# Editing a minibinder against a hemerythrin-like protein

The target was a hemerythrin-like domain-containing protein from Bacillaceae.

Target sequence: MLGCQSGMFGNGPVTLSEGLNKLLSEHIPLREGLERLFSLCKTVKEGQGASFADLVQEVKDFASDLDHHSEREENILFRMMEVYLGKNGGPIAVMEYEHEKAHGFINVFLKNVQSSSSEYSDEEKIQNAGLIENAYHTLISHFGKEEQVLYPMAERMFTDEEKEIVKQRVSE

Starting binder: SRARLFREMIEVLAEALEKAERGEVDVEAVARMARLYFSVMEENASPDTAELMEEREKLKARLEKLEAKDKAAKKGGKKKR

Predicted starting complex, target first:
Amino acid sequence: MLGCQSGMFGNGPVTLSEGLNKLLSEHIPLREGLERLFSLCKTVKEGQGASFADLVQEVKDFASDLDHHSEREENILFRMMEVYLGKNGGPIAVMEYEHEKAHGFINVFLKNVQSSSSEYSDEEKIQNAGLIENAYHTLISHFGKEEQVLYPMAERMFTDEEKEIVKQRVSE
Amino acid sequence: SRARLFREMIEVLAEALEKAERGEVDVEAVARMARLYFSVMEENASPDTAELMEEREKLKARLEKLEAKDKAAKKGGKKKR
């Protein structure tokens, strides 16, 4: 970080206000959960079907955390940003579509596995693991876009009053 | 104002692109987001944003160069950072 002269050349790190920083920081455990899901998907697809029960439980836990995070983005952040960026054909529309896509894969998985008495064939386990791998790839790409561009953009666009609204409402 | 909004978009995108050029962040994520913002700027351009649209073109050229470098690295079996 420190340059060889008294001033810094180029931009320093973007410091996010408290509300945006809370959303950003939630990506850490979500990314850790995604990596656990991806690892379990690999073992299931390599023929270790005993791992499928672990995958089901990890998906349930992850889905709960993801829903809480994404609902606050959709209901608070994206609504405020679209005042600046517009609704159609822009970044907000794409981010919402990616939420729908990721949640869609997860929800199909959860619907497929809600039967408590059914045994699943190896083929069924592999196909369901594929849904979670699709969610993984969608969300890894999605989080990258938020971290590197979307959140810094919100920080620069928002007034102090808007940043306070994000802080208050994200903490609910 | 529109000019201030464009300036903020350019500054964020320039910073993200700089990090991608240093291999610190994913090139594809930055490129996809940058193009969405370029489209917002294109749709909302006016005479008072003309200078900022020139800056956008410089960023677009930098991004295209970075993507070509990234694609070549993937073809060689490794992603450069």

All structures and binding effects here were computed, and experiments might show something different.

## Candidate 1

With tyrosine in place of Val25 and asparagine in place of Tyr37, the binder was expected to be much weaker than its parent sequence, the starting design. Val25, in a loop, had rested on target Gln148, while Tyr37, in helix 2, had met target Leu85, Pro91, Val149 and Met153. The variant could not be placed reliably on the target. Polar asparagine may have suited that nonpolar patch poorly, or the new tyrosine may have crowded the loop.

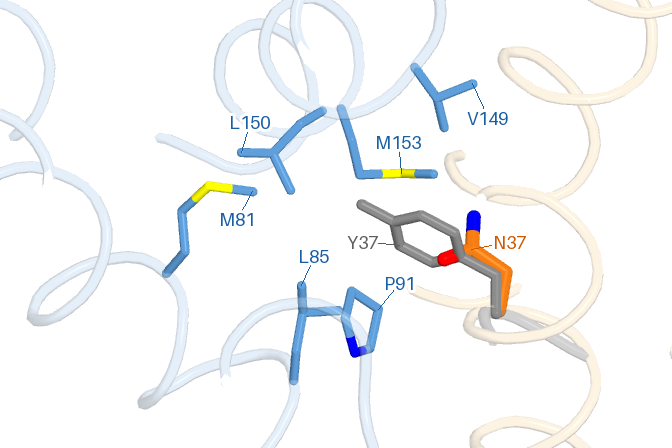
Asparagine (orange) in place of Tyr37 (gray), overlaid on the parent pose near target Leu85, Pro91, Val149 and Met153 (blue). Here and below, any dashes link polar atoms that lie close in one sampled model; some don't hold up in repeat predictions, and the text doesn't count them.

## Candidate 2

Arginine in place of Ala16 and valine in place of Arg32 made binding far less likely, by the model. Ala16, in helix 1, had only grazed target Gln148 and Val149, and Arg32, in helix 2, had brushed target Lys145. No dependable complex emerged, and the loss of such light contacts would hardly explain it.

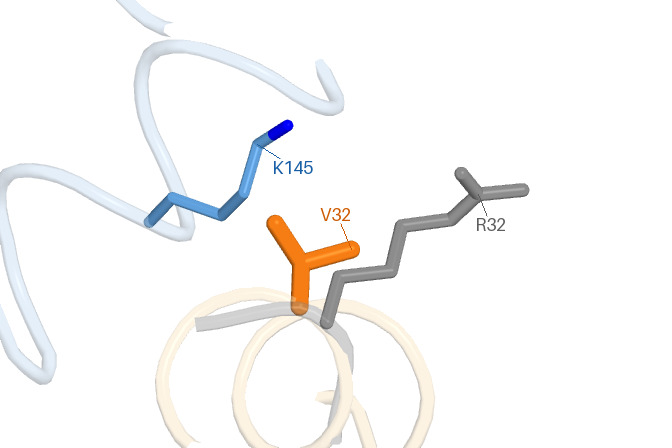
Valine in place of Arg32, overlaid on the parent pose beside target Lys145.

## Candidate 3

Isoleucine in place of Leu5 and serine in place of Val12 gave a much weaker predicted binder. Both sat in helix 1, Leu5 against target Tyr84 and Met157, and Val12 against target Pro152, Met153 and Arg156. The new pose was uncertain, but small, polar serine plausibly gave up hydrophobic packing, and isoleucine's different branching could have contributed.

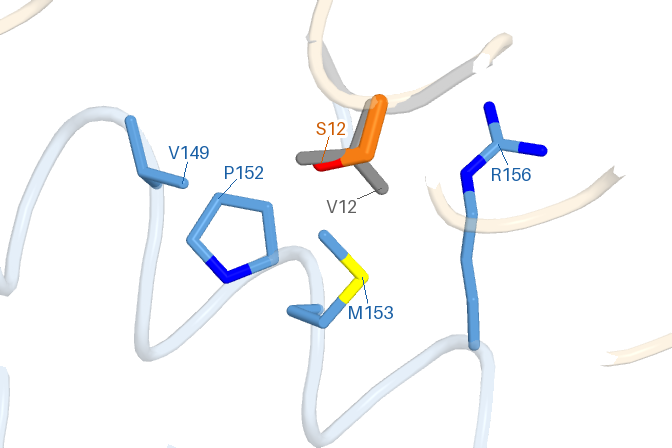
Serine in place of Val12, overlaid on the parent pose near target Pro152, Met153 and Arg156.

## Candidate 4

This candidate carried arginine in place of Lys19 and serine in place of Met33, and the model judged it far less likely to bind. Lys19 had scarcely reached target Gln148, whereas Met33 had extended from helix 2 to target Met95, Lys145, Val149 and Leu150. Although no trustworthy pose confirmed it, shortening that well-packed methionine seemed the likelier cause.

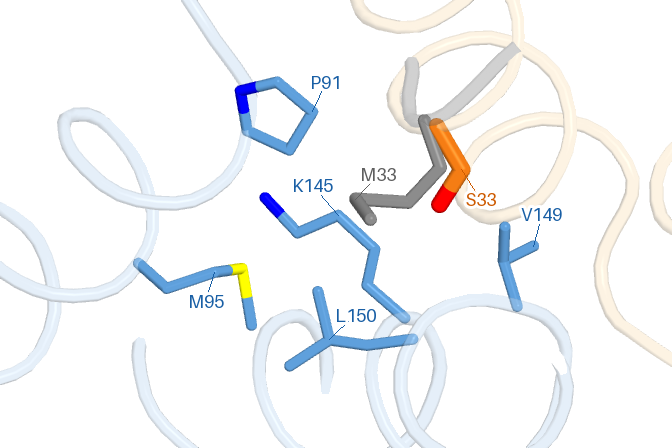
Serine in place of Met33, overlaid on the parent pose among target Met95, Lys145, Val149 and Leu150.

## Candidate 5

Phenylalanine in place of Met9, together with leucine in place of Met33, was expected to weaken binding greatly. Met9, in helix 1, had lain against target Met153 and Met157. Both edits preserved hydrophobic character, yet the model found no convincing arrangement. One or both sites may have depended on methionine's flexible, unbranched shape.

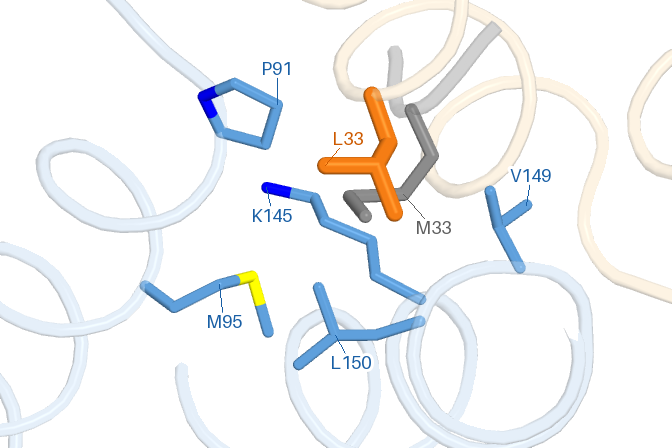
Leucine in place of Met33, near target Met95, Val149 and Leu150.

## Candidate 6

The edits were valine in place of Leu5, aspartate in place of Glu8, lysine in place of Leu13 and isoleucine in place of Met33. Binding became much less likely, by the model. Glu8 had formed a salt bridge with target Arg156, and Leu13 had skimmed target Val149. The pose was unresolved, leaving shorter side chains and a charge beside nonpolar surface as possible causes.

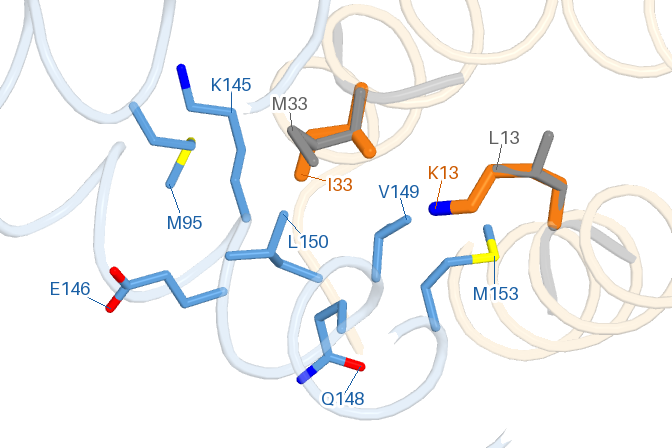
Isoleucine in place of Met33 and lysine in place of Leu13, overlaid on the parent pose near target Met95, Val149 and Leu150.

## Candidate 7

With serine in place of Lys19, lysine in place of Arg22, proline in place of Ala29 and alanine in place of Asp48, a far weaker binder was expected. Arg22 and Asp48 had made no lasting target contact, but Ala29 had sat against target Gly144 and Lys145. Proline lacks the backbone hydrogen that helices use for bonding, so it may have distorted helix 2, though no reliable complex showed this.

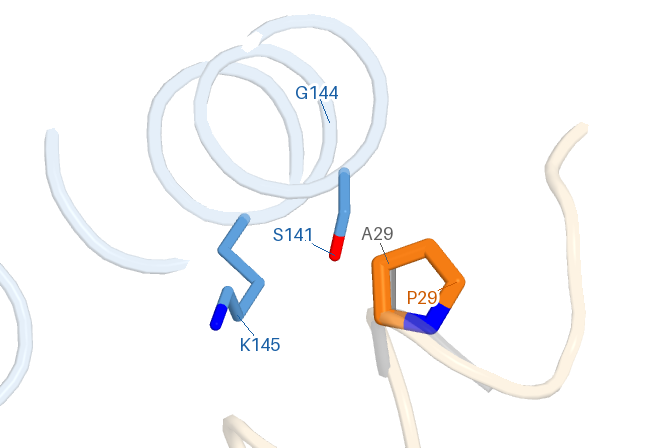
Proline in place of Ala29, overlaid on the parent pose by target Ser141, Gly144 and Lys145.

## Candidate 8

Arginine in place of Met9, aspartate in place of Glu15, glutamate in place of Val30 and asparagine in place of Arg32 left the design much less likely to bind, by the model. Glu15 had paired with target Arg156, and Val30 had lightly touched target Gln148. The variant found no clear position. A charge facing the target's methionines was one plausible cost, and a shorter reach toward Arg156 another.

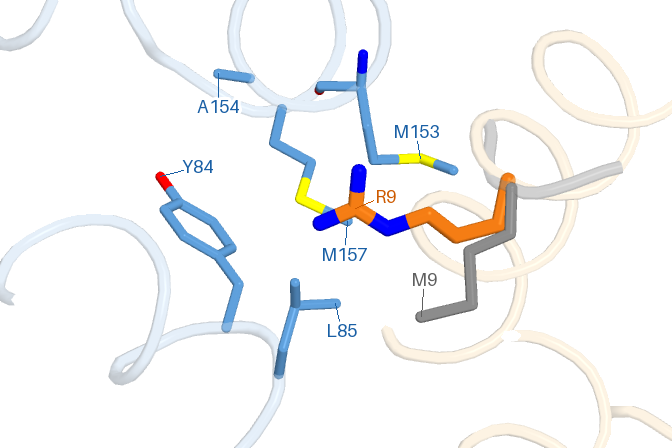
Arginine in place of Met9, overlaid on the parent pose near target Leu85, Met153 and Met157.

## Candidate 9

Given leucine in place of Val25 and phenylalanine in place of Arg32, the binder was predicted to be much weaker, so the starting design remained the parent sequence. The old residues had faced target Gln148 and Lys145, respectively. Bulky nonpolar groups may have matched these polar neighbors badly, but the new contacts could not be established.

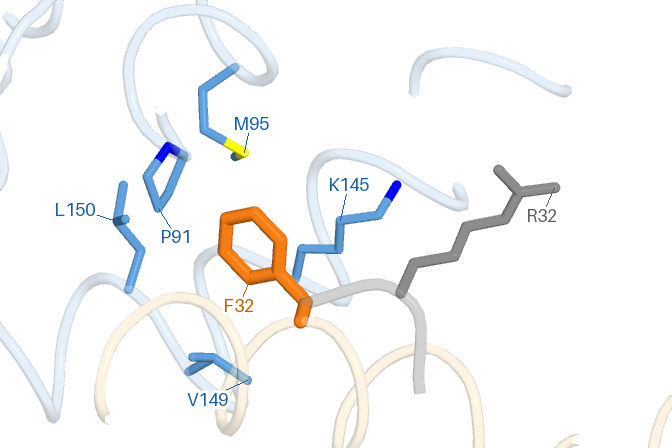
Phenylalanine in place of Arg32, with target Pro91, Met95 and Lys145.

## Candidate 10

Given aspartate in place of Arg32 and methionine in place of Leu36, the binder was predicted to be much stronger. Arg32 had held a positive charge near target Lys145, whereas Asp32 leaned on that lysine and formed a salt bridge. Met36 kept leucine's contacts with target Pro91 and Val94, while binder Tyr37 lost touch with target Leu85. Charge reversal was the likelier source of the gain, although it was not tested alone. Both edits entered the parent sequence.

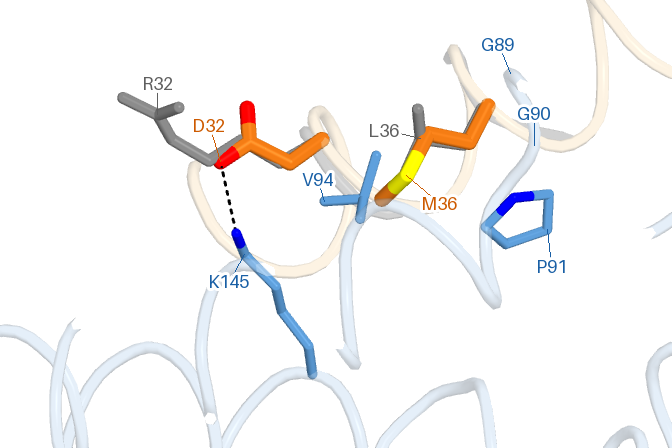
Methionine in place of Leu36 and aspartate in place of Arg32, with target Pro91, Val94 and Lys145.

## Candidate 11

Leucine in place of Glu11, aspartate in place of Glu15, glutamate in place of Asp32 and glutamine in place of Met33 made binding far less likely than for the new parent, by the model. Glu11 and Glu15 had both formed salt bridges with target Arg156. No credible pose remained, perhaps because that pairing was disturbed or because polar glutamine faced target Val149 and Leu150.

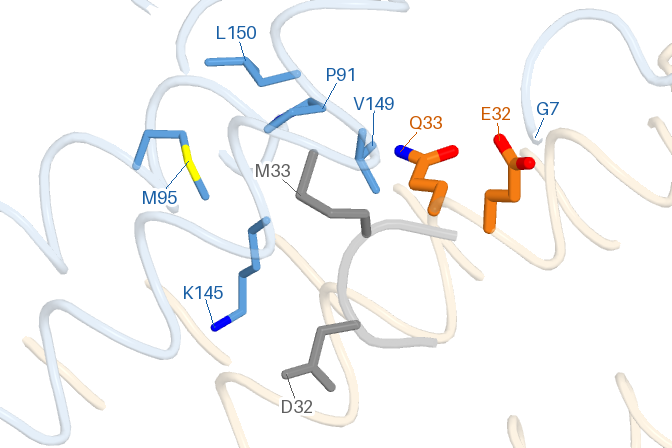
Glutamine in place of Met33 and glutamate in place of Asp32, near target Lys145, Val149 and Leu150.

## Candidate 12

This variant combined aspartate in place of Glu8, phenylalanine in place of Met9, tryptophan in place of Met33 and methionine in place of Tyr37. It was expected to be a far weaker binder. In the parent, Glu8, Met9 and Tyr37 had converged on target Met153, with Met33 against target Lys145, Val149 and Leu150. Rigid rings may have fitted poorly where the methionines had been, but the binder's placement was too uncertain to tell.

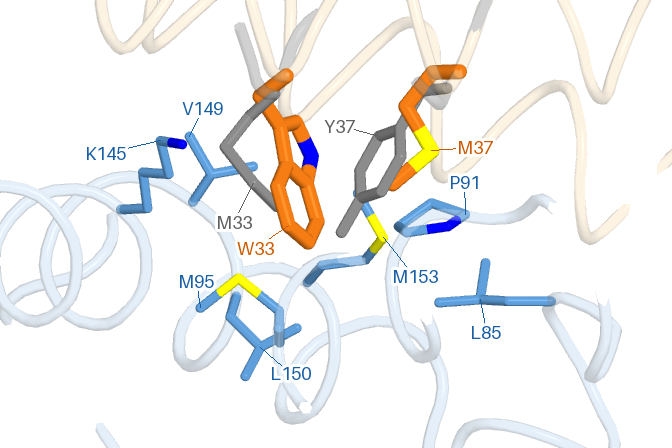
Tryptophan in place of Met33 and methionine in place of Tyr37, near target Pro91, Val149, Leu150 and Met153.

## Candidate 13

Threonine in place of Leu5 and leucine in place of Ala16 produced a much weaker binder in the prediction. Thr5 kept target Tyr84 but lost Met157, while Leu16 pressed on target Val149, which alanine had only grazed. The binder shifted, bringing its Met9 and Tyr37 onto target Leu85 and taking its Val12 off target Pro152. The added contacts apparently did not compensate for the altered seating of helix 1.

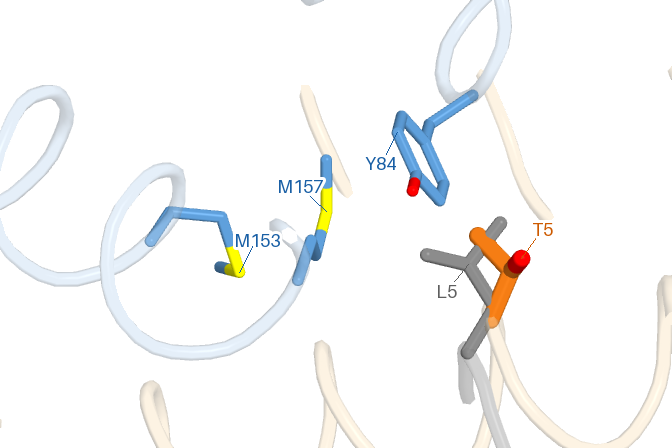
Threonine in place of Leu5, with target Tyr84, Met153 and Met157.

## Candidate 14

With asparagine in place of Glu11, leucine in place of both Lys19 and Val25, and glutamate in place of Ala29, the model rated binding much less likely. It offered no firm pose. Asparagine could not replace Glu11's salt bridge to target Arg156, and glutamate may have been too large for alanine's spot against target Gly144.

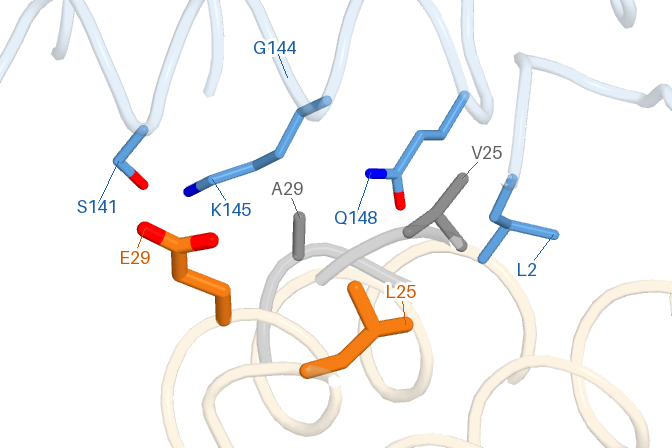
Glutamate in place of Ala29 and leucine in place of Val25, near target Gly144, Lys145 and Gln148.

## Candidate 15

Isoleucine in place of Val12 and glutamate in place of Val40 were expected to yield a far weaker binder. Ile12 retained valine's contacts with target Val149, Pro152, Met153 and Arg156. In helix 2, however, Val40 had rested on target Pro91, while Glu40 only skirted target Leu85, Gly90 and Pro91. That suggested a cost from trading packing for an unpartnered charge, without ruling out crowding by isoleucine.

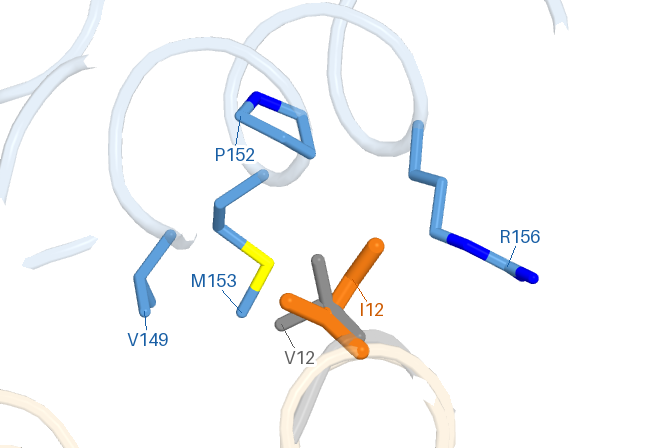
Isoleucine in place of Val12, among target Val149, Pro152, Met153 and Arg156.

## Candidate 16

The edits were aspartate in place of Glu8, valine in place of Tyr37, histidine in place of Val40 and arginine in place of Lys80. Binding became more likely, by the model, and all were carried forward.

His40 lay against target Leu85 and hydrogen-bonded to its backbone. Val37 kept target Met153 but gave up Pro91 and Val149. Asp8 still touched target Arg156, without the salt bridge, and exchanged target Met153 for Met157. Arg80, in a loop, had no persistent target contact. The new hydrogen bond may have outweighed the losses, perhaps with the smaller valine leaving room for histidine.

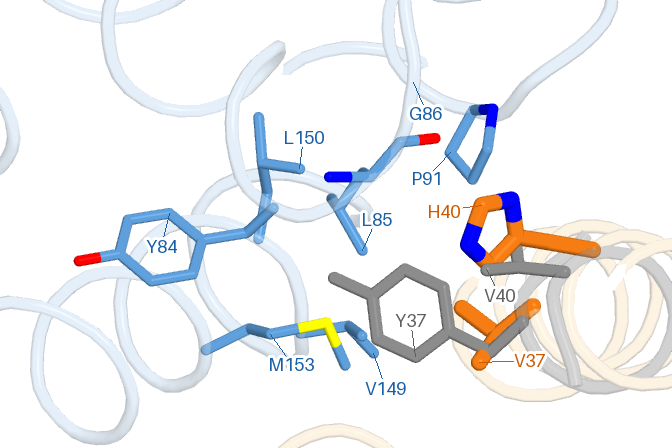
Valine in place of Tyr37 and histidine in place of Val40, near target Leu85, Pro91 and Met153.

## Candidate 17

Isoleucine in place of Asp8 and leucine in place of Met36 were expected to make a stronger binder than the updated parent sequence, and both were kept. Ile8 met target Arg156 and Met157, as aspartate had, but its nonpolar side chain probably suited the methionine and the arginine's carbon stem better. The restored Leu36 still covered target Pro91 and Val94. Elsewhere, binder Arg4 gained hydrogen bonds to the backbone of target Arg156 and Met157, and binder Val30 settled against target Gln148. Neither edit could be credited alone.

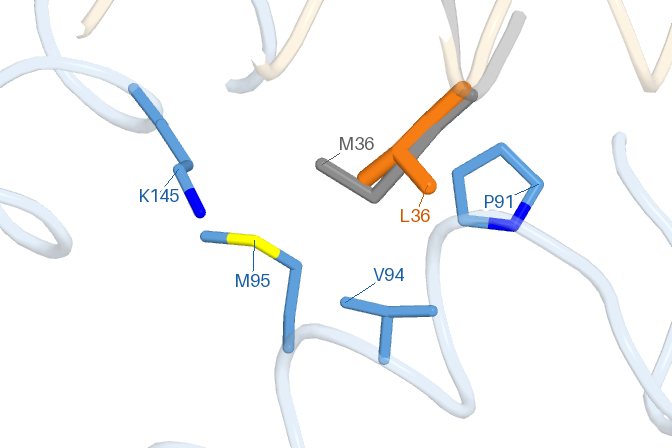
Leucine in place of Met36, with target Pro91, Val94, Met95 and Lys145.

## What the predictions favored

Candidate 17 was the best overall, with a confidently modelled interface and much stronger expected binding than the start. It carried isoleucine in place of Glu8, aspartate in place of Arg32, valine in place of Tyr37, histidine in place of Val40 and arginine in place of Lys80.

Final binder: SRARLFRIMIEVLAEALEKAERGEVDVEAVADMARLVFSHMEENASPDTAELMEEREKLKARLEKLEAKDKAAKKGGKKRR

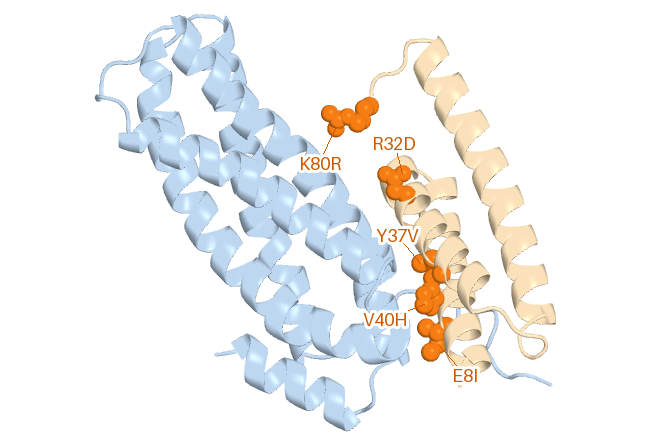
The final complex, with the target pale blue, the binder pale orange and side chains that differ from the start as orange spheres.

The predictions favored a closely fitted nonpolar face. In helix 1, binder Leu5, Ile8, Met9, Val12 and Leu13 covered target Tyr84, Val149, Pro152, Met153 and Met157. In helix 2, small Ala29 sat on target Gly144, flexible Met33 reached target Val149 and Leu150, and leucine or methionine at position 36 covered target Pro91 and Val94. Position 37 accepted tyrosine or, alongside His40, valine.

Around that face, the model preferred complementary polar groups: binder Glu11 and Glu15 paired with target Arg156, while binder Arg4 and His40 bonded to the target's backbone. Binder Asp32 stayed against target Lys145, although their salt bridge was absent from the final structure.

Because edits always came in groups, the warnings remained inferences. The predictions argued against replacing binder Met9 or Met33, shortening Leu5, making position 12 polar, enlarging Ala16 or Val25, placing proline or glutamate at position 29, and putting an acid at position 40.